The target is an HTH domain-containing protein from Cytophagales, possibly just one domain of it, and the binder is a nanobody.

Target sequence: MPLQTFPQTLALIGRIDYLIRTRATGTPEQMAERLGVSRSTWFNYVAVLKTDMNFPIEYDRQAQTYYYTRPGAFRMGYVVTEPDVAMPTI

Starting nanobody: QVQLVESGGGSVQAGGSLRLSCAASGTTSSLRTMGWFRQAPGKEREGVAALIIVFRSPYYADSVKGRFTVSLDNAKNTVYLQMNSLKPEDTALYYCAAITPLRSFRLRESDVNYWGQGTQVTVSA

This is the structural model for those sequences.
Amino acid sequence: MPLQTFPQTLALIGRIDYLIRTRATGTPEQMAERLGVSRSTWFNYVAVLKTDMNFPIEYDRQAQTYYYTRPGAFRMGYVVTEPDVAMPTI
Amino acid sequence: QVQLVESGGGSVQAGGSLRLSCAASGTTSSLRTMGWFRQAPGKEREGVAALIIVFRSPYYADSVKGRFTVSLDNAKNTVYLQMNSLKPEDTALYYCAAITPLRSFRLRESDVNYWGQGTQVTVSA
Repeated sequence: MPLQTFPQTLALIGRIDYLIRTRATGTPEQMAERLGVSRSTWFNYVAVLKTDMNFPIEYDRQAQTYYYTRPGAFRMGYVVTEPDVAMPTI
Repeated sequence: QVQLVESGGGSVQAGGSLRLSCAASGTTSSLRTMGWFRQAPGKEREGVAALIIVFRSPYYADSVKGRFTVSLDNAKNTVYLQMNSLKPEDTALYYCAAITPLRSFRLRESDVNYWGQGTQVTVSA
């Protein structure tokens, strides 16, 4: 797999986040095909996001999709201070 | 349980090139980021370049963008730093660094879990 620029990596994670958030990933094989990576690379992506970055990702075998078990957001960039919510920067 | 051994340092005239290597051994499957810091005399150690392994995503300090390239040979657990168009201000002790949990996309000294011994790079005018 060739090197990814930082914007490309952010775009990749954003695509993954969107598909998981909307429960539209499909199977591991379908995600690997969609992203142009091997199945093992896809599993490595999920492992790092889940264990290192604390994305609450699980796989639903019946629905054939990944999903988040808790609400949240992936965010990069400036965080506006809001009265009710503060979001940590990764 | 990870050991990092740097090599490839040396002296070169401005405009020249050097290639640094850092071989990792031990429990290397846990590593998430491998990269390079440098420390010039009288200055604080600063991040230079790194590769987030799973995403194959490189990071470069602004001062080295376009001149330095980081790469990884997974089979050898070795990260490389190709340094081109070297300038006297690149003179420093270069350290290999490895990070186990991926906590951010920035290269911070406080996140480093393993350090190499350092290899000297000297660039003369």

Residues are numbered sequentially along each chain, not by an antibody scheme. All structures are computed, and every binding outcome is a prediction from the modeled interface, not a measurement.

In CDR1, the nanobody's R32 forms a salt bridge with target D52. In CDR2, V54 and F55 lie against the target's helices, R56 holds its N-terminal tail, and S57 hydrogen-bonds to target T9. In CDR3, L102 sits by target V48 and D52, while F105 covers a hydrophobic patch. Swaps always refer to the nanobody. Each design is built on and compared with the baseline, the best design so far.

Design 1 makes the swap P101->N in CDR3, where the proline only grazes target D52. How does binding respond?

Result: Predicted binding is greatly reduced, and no reliable pose emerges. So faint a contact does not explain the loss; asparagine may alter the loop's shape.

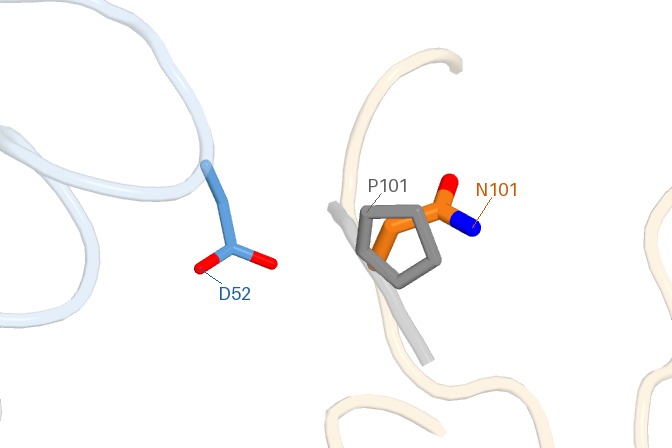
P101->N beside target D52, with the old side chain gray, the new one orange and target residues blue. These views use one predicted model apiece and draw its polar contacts as dashes; a bond that most other predictions lack is treated as absent in the text.

Design 2 is L51->V/V54->A/S57->A/P101->T. V54 rests on target N44, Y45 and V48, S57 bonds to target T9, and L51 and P101 brush target L3 and D52 respectively. What follows?

Result: Predicted affinity decreases sharply, with no trustworthy pose. The alanines remove bulk and a hydroxyl from the interface, but no single swap can be blamed.

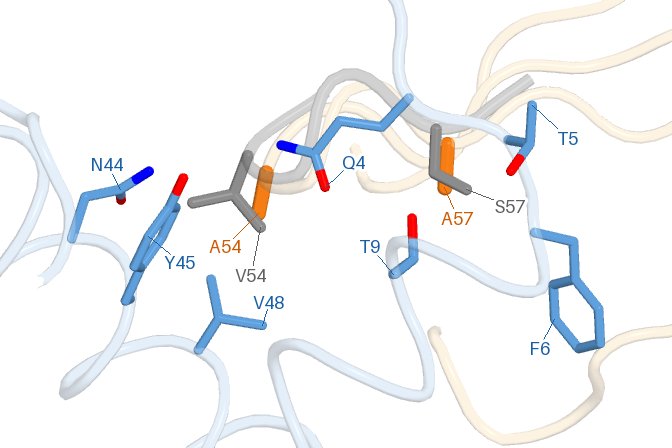
V54->A/S57->A with target T9, N44, Y45 and V48.

Design 3 is L51->F/R56->T/P101->F/F105->T. L51 and P101 are marginal contacts, R56 holds target M1, L3 and Q4, and F105 covers target F6, I13, M53 and M76. What is the effect?

Result: The combination is predicted to weaken binding greatly, and the pose is uncertain. A small polar threonine plausibly suits the hydrophobic patch poorly, though the other swaps may contribute.

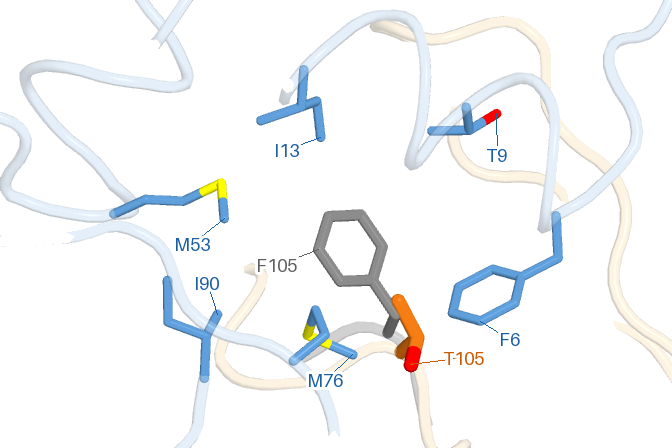
F105->T, overlaid on the baseline pose, with target F6, I13, M53 and M76.

Design 4 makes the swap P58->L in CDR2, where the proline scarcely reaches target Q4. What happens?

Result: Predicted binding is greatly improved, and this becomes the baseline. L58 leans on target L3 and forms backbone hydrogen bonds with target Q4 and F6. Nanobody I52, S57 and Y59 also gain contact with target F6. Unlike proline, leucine has a backbone NH to donate, which probably helps the loop pair with the target's tail.

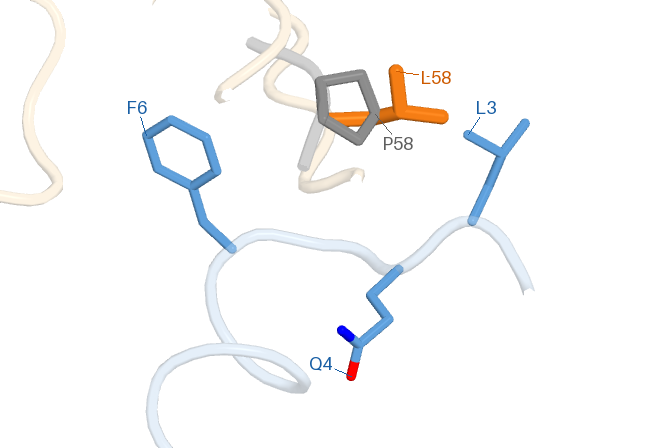
P58->L with target L3, Q4 and F6.

Design 5 tries R32->K. The arginine lies against target V48 and D52 and forms a salt bridge with the latter. How does lysine compare?

Result: Predicted affinity decreases. K32 keeps the salt bridge and the V48 contact but no longer nestles against D52. Nanobody I52 and S57 lose target F6, and F55 trades target T9 for L49. Arginine's broad guanidinium group may seat the loops in a way that charge alone cannot.

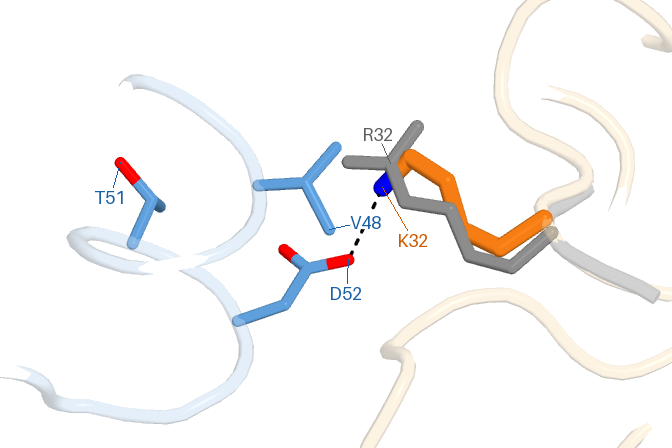
R32->K with target V48, T51 and D52.

Design 6 is S57->G/P101->R/L102->V/F105->L. S57 touches target F6 and T9, P101 meets target D52, L102 contacts target V48, D52 and M53, and F105 spans target F6, T9, L10, I13, M53 and M76. How does it fare?

Result: These swaps are predicted to strengthen binding greatly, and all are carried into the new baseline. G57 gives up the hydrogen bond to target T9, R101 lies against target D52, and V102 keeps target V48, M53 and a backbone bond to D52. L105 covers target F6, T9, L10 and I13, while nanobody F55 gains target V48 and L49. Smaller side chains may let the loops settle better, but the credit belongs to the set.

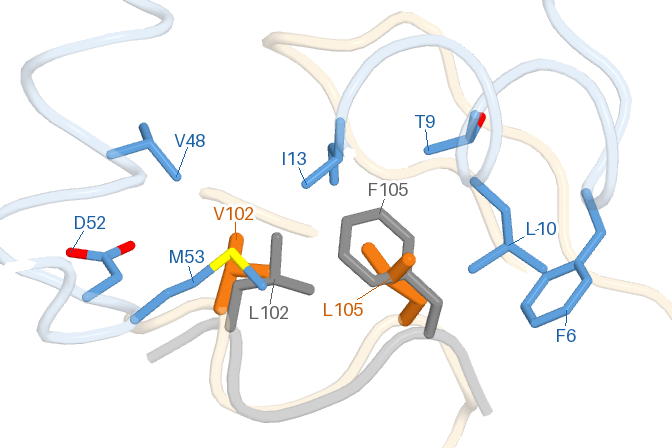
F105->L/L102->V with target F6, T9, L10, I13, V48, D52 and M53.

Design 7 tries R56->G. The arginine lies along target M1 and L3, hydrogen-bonds to the M1 backbone, and pairs its own backbone with target Q4. What does glycine do here?

Result: Predicted binding is reduced. Only the backbone bond to Q4 survives, suggesting that the long side chain helps secure the target's tail.

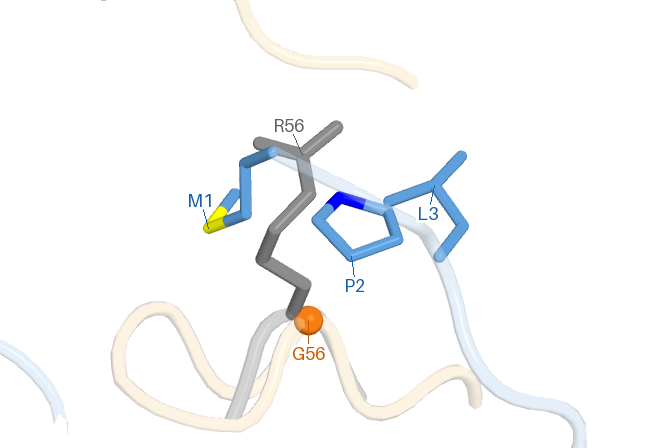
R56->G with target M1, P2 and L3.

Design 8 makes the swap R101->K, where the arginine rests against target D52. What is the outcome?

Result: Predicted binding is essentially unchanged, and the baseline stays. K101 makes the same contact, so either long, positive side chain seems to suit this acidic neighbor.

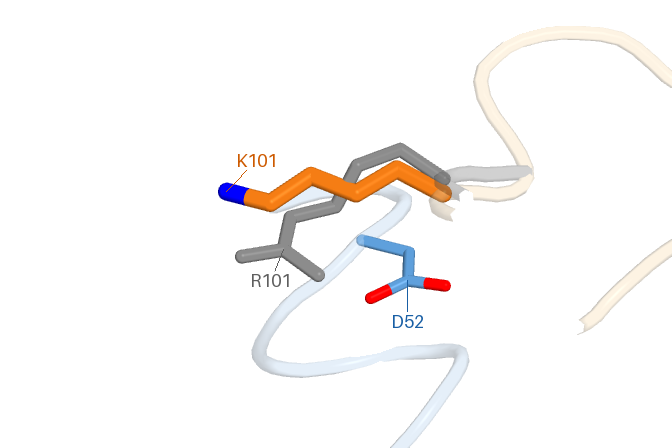
R101->K beside target D52.

Design 9 is L58->A/R101->T/V102->L/L105->F. L58 contacts target L3 and Q4, R101 target D52, V102 target V48 and M53, and L105 the patch around target F6 and I13. Which way does binding go?

Result: Predicted affinity decreases steeply. A58 keeps its backbone pairing but no longer lies against Q4, T101 and L102 both touch D52, and F105 reaches target M53, F74 and M76. Nanobody F55 loses target V48, and R106 loses target F6. The added bulk in CDR3 may unseat its neighbors, though no swap is isolated.

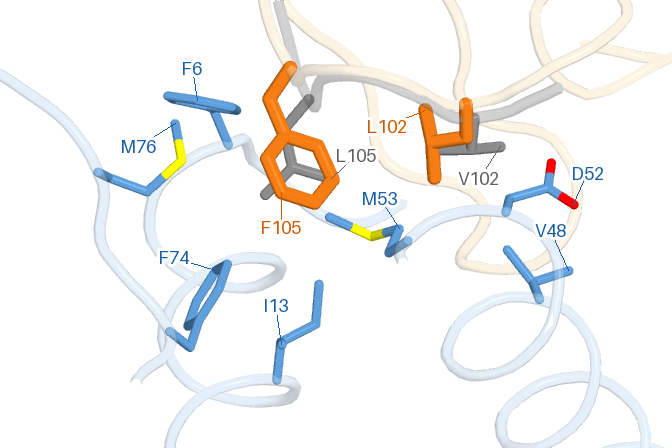
L105->F/V102->L with target F6, I13, V48, D52, M53, F74 and M76.

Design 10 tries Y59->V, where the tyrosine just skims target F6. How does binding respond?

Result: Predicted affinity stays about level, so the baseline is kept. V59 also skims F6, and CDR3 contacts shuffle a little. This position appears peripheral.

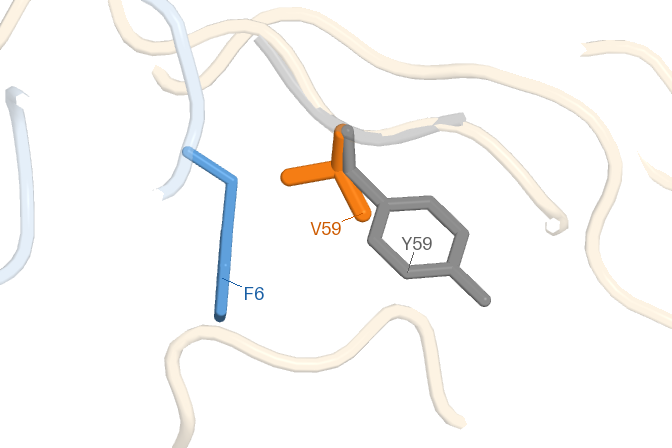
Y59->V beside target F6.

Design 11 makes the swap L58->H. The leucine sits against target L3 and Q4, with a backbone bond to Q4. What happens?

Result: Histidine is predicted to weaken binding greatly. It keeps those contacts and adds target T5, so the contacts do not explain the drop. A polar ring may be a poorer partner than leucine for the greasy target L3.

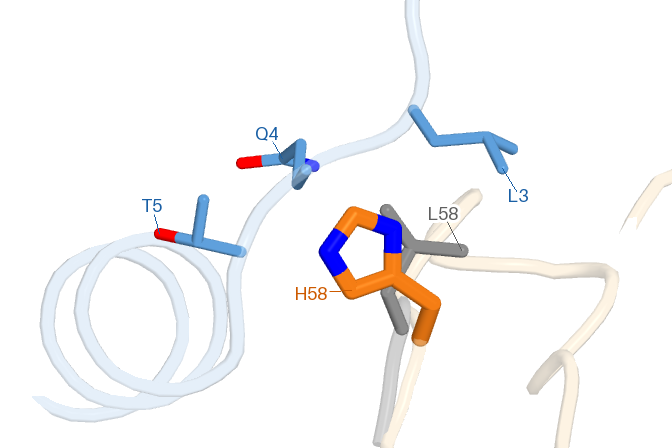
L58->H with target L3, Q4 and T5.

Design 12 tries L105->R, where the leucine nestles among target F6, T9, L10 and I13. What is the effect?

Result: Predicted binding is severely reduced, with no dependable pose. Burying a charge in this largely nonpolar patch is the likely cost.

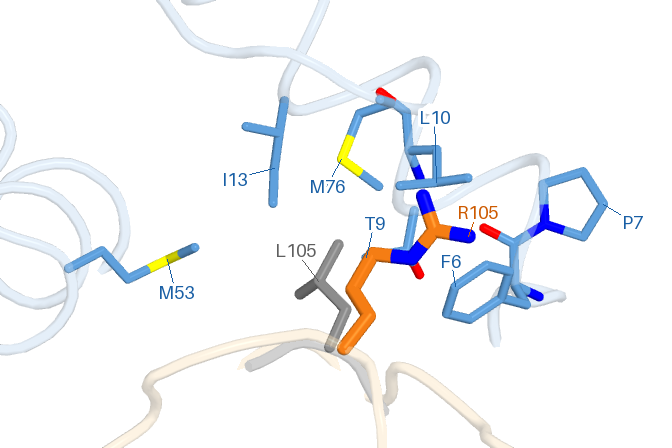
L105->R, overlaid on the baseline pose, with target F6, T9, L10 and I13.

Design 13 is V54->R/R101->Y/R103->K/L105->I. V54 rests on target N44, Y45 and V48, R101 meets target D52, R103 grazes it, and L105 fills the patch by target F6. How does it fare?

Result: Predicted affinity decreases greatly, and the model cannot place the nanobody with confidence. Arginine may crowd the helix face where valine fits, but the swaps cannot be separated.

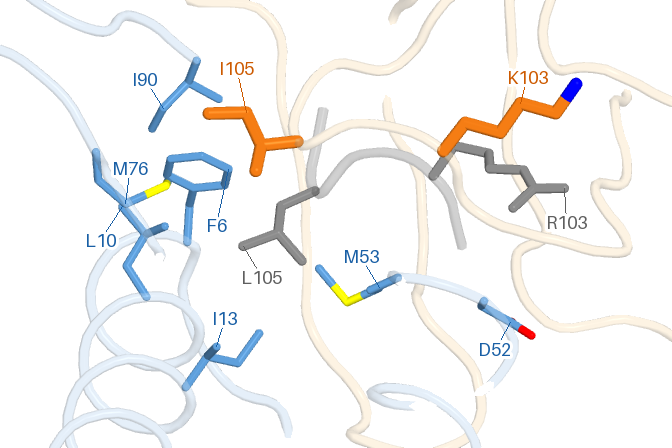
L105->I/R103->K, overlaid on the baseline pose, with target F6, L10, I13 and D52.

Design 14 is V54->A/F55->Y/R56->K/L58->F. V54 lies on the helix around target Y45, F55 contacts target T9, I13, Y45, V48 and L49, and R56 and L58 hold the target's tail. What follows?

Result: A large drop in binding is predicted, with no clear pose. Tyrosine may push a hydroxyl into a mostly hydrophobic site, though any of these CDR2 swaps could matter.

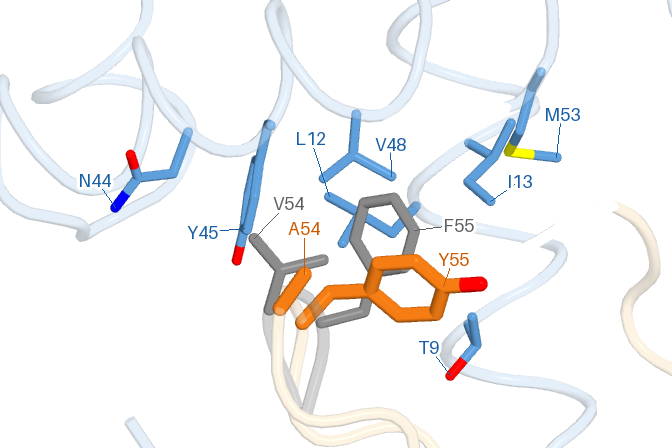
F55->Y/V54->A, overlaid on the baseline pose, with target T9, I13, N44, Y45 and V48.

Design 15 is G57->S/L58->A/R101->T/V102->L. G57 hardly touches target Q4 and T9, L58 contacts target L3 and Q4, R101 target D52, and V102 target V48 and M53. What is the outcome?

Result: Predicted binding is reduced. S57 restores the hydrogen bond to T9, but A58 has less contact with the tail and nanobody F55 loses target V48. T101 and L102 both touch D52. Design 9 shares the swaps at 58, 101 and 102, which casts suspicion on that trio without singling one out.

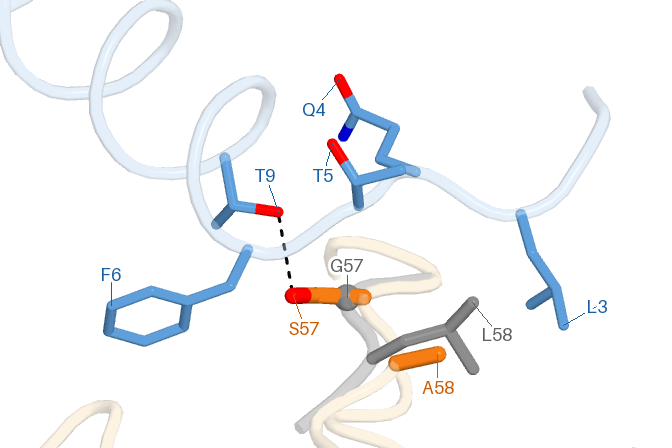
L58->A/G57->S with target L3, Q4, T5, F6 and T9.

Design 16 tries L58->P, replacing the leucine that lies against target L3 and pairs with the Q4 backbone. How does proline do in this setting?

Result: Predicted affinity decreases sharply, and the pose shifts. P58 only brushes target F6, and nanobody R56 loses its hold on target M1 and L3. This mirrors design 4 and supports the idea that position 58 anchors the tail.

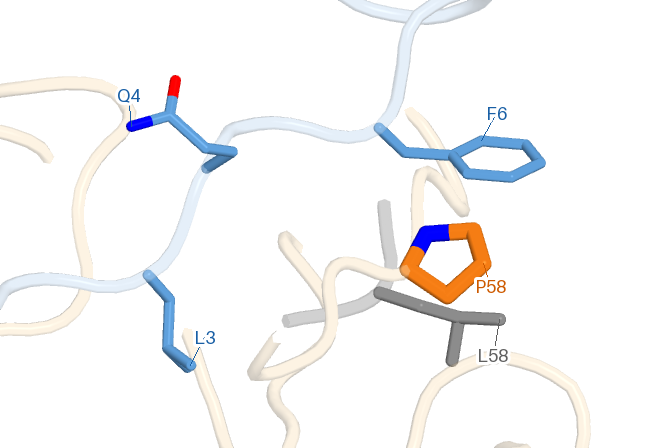
L58->P with target L3, Q4 and F6.

Design 17 is L51->P/R101->L/L105->R/R106->L. L51 touches target L3, R101 target D52, L105 the hydrophobic patch, and R106 target F6. What happens?

Result: The set is predicted to weaken binding greatly and yields no credible pose. L105->R alone does the same in design 12, so it may suffice here. Proline could also distort the strand at 51.

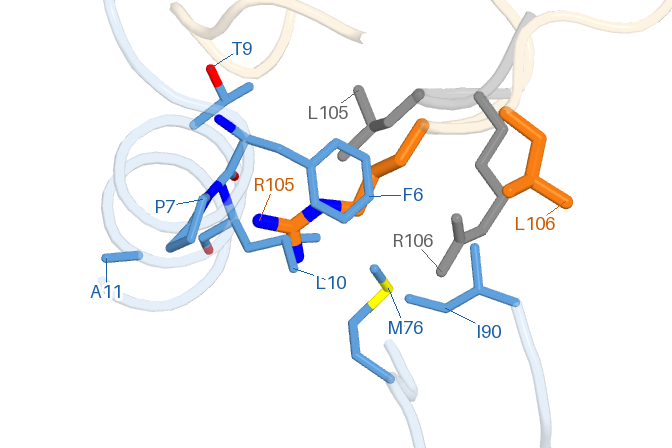
L105->R/R106->L, overlaid on the baseline pose, with target F6, T9 and L10.

Design 18 is R32->N/F55->L/L58->E/L105->F. R32 pairs with target D52, F55 sits between target I13 and Y45, L58 lies on target L3, and L105 on the patch by target F6. What is the effect?

Result: Predicted binding is greatly reduced, with the pose unresolved. Asparagine cannot form the salt bridge, and glutamate brings charge to a hydrophobic contact. Both are plausible costs, but neither is tested alone.

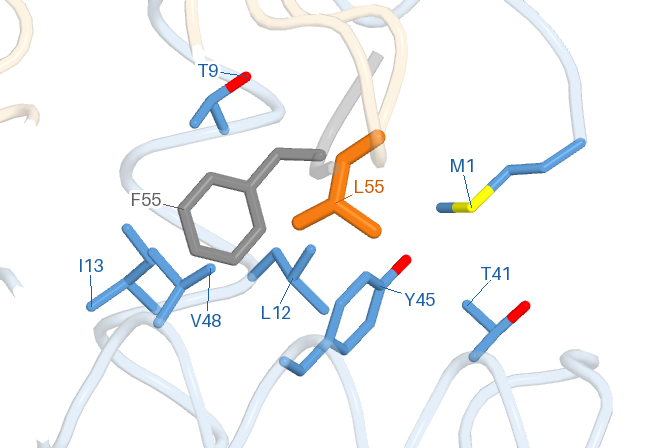
F55->L, overlaid on the baseline pose, with target T9, L12, I13, Y45 and V48.

The best overall is design 6, which carries S57->G/P58->L/P101->R/L102->V/F105->L relative to the start. Its predicted binding is greatly improved, and its interface is modeled with confidence.

Final nanobody: QVQLVESGGGSVQAGGSLRLSCAASGTTSSLRTMGWFRQAPGKEREGVAALIIVFRGLYYADSVKGRFTVSLDNAKNTVYLQMNSLKPEDTALYYCAAITRVRSLRLRESDVNYWGQGTQVTVSA

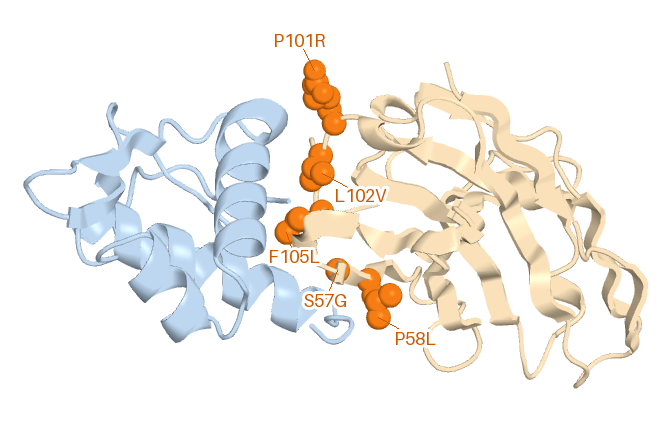
The final complex, target pale blue and nanobody pale orange, with side chains that differ from the start as orange spheres.

The predictions favor a binder that holds both the target's N-terminal tail and its hydrophobic helical surface. For the tail, they favor arginine at nanobody position 56 and leucine at 58, which offers a free backbone NH and a nonpolar partner for target L3. On the helices, the best design uses V54, F55, V102 and L105, with glycine nearby at 57, although these residues are supported mostly as a group. Near target D52, arginine is preferred to lysine at 32, while either serves at 101. Position 59 accepts tyrosine or valine.

The predictions argue against proline or histidine at 58, glycine at 56, arginine at 105 and, in the starting design, asparagine at 101. Extra contacts alone are no guide: what seems to count is close hydrophobic fit, backbone pairing with the tail, and positive charge beside target D52.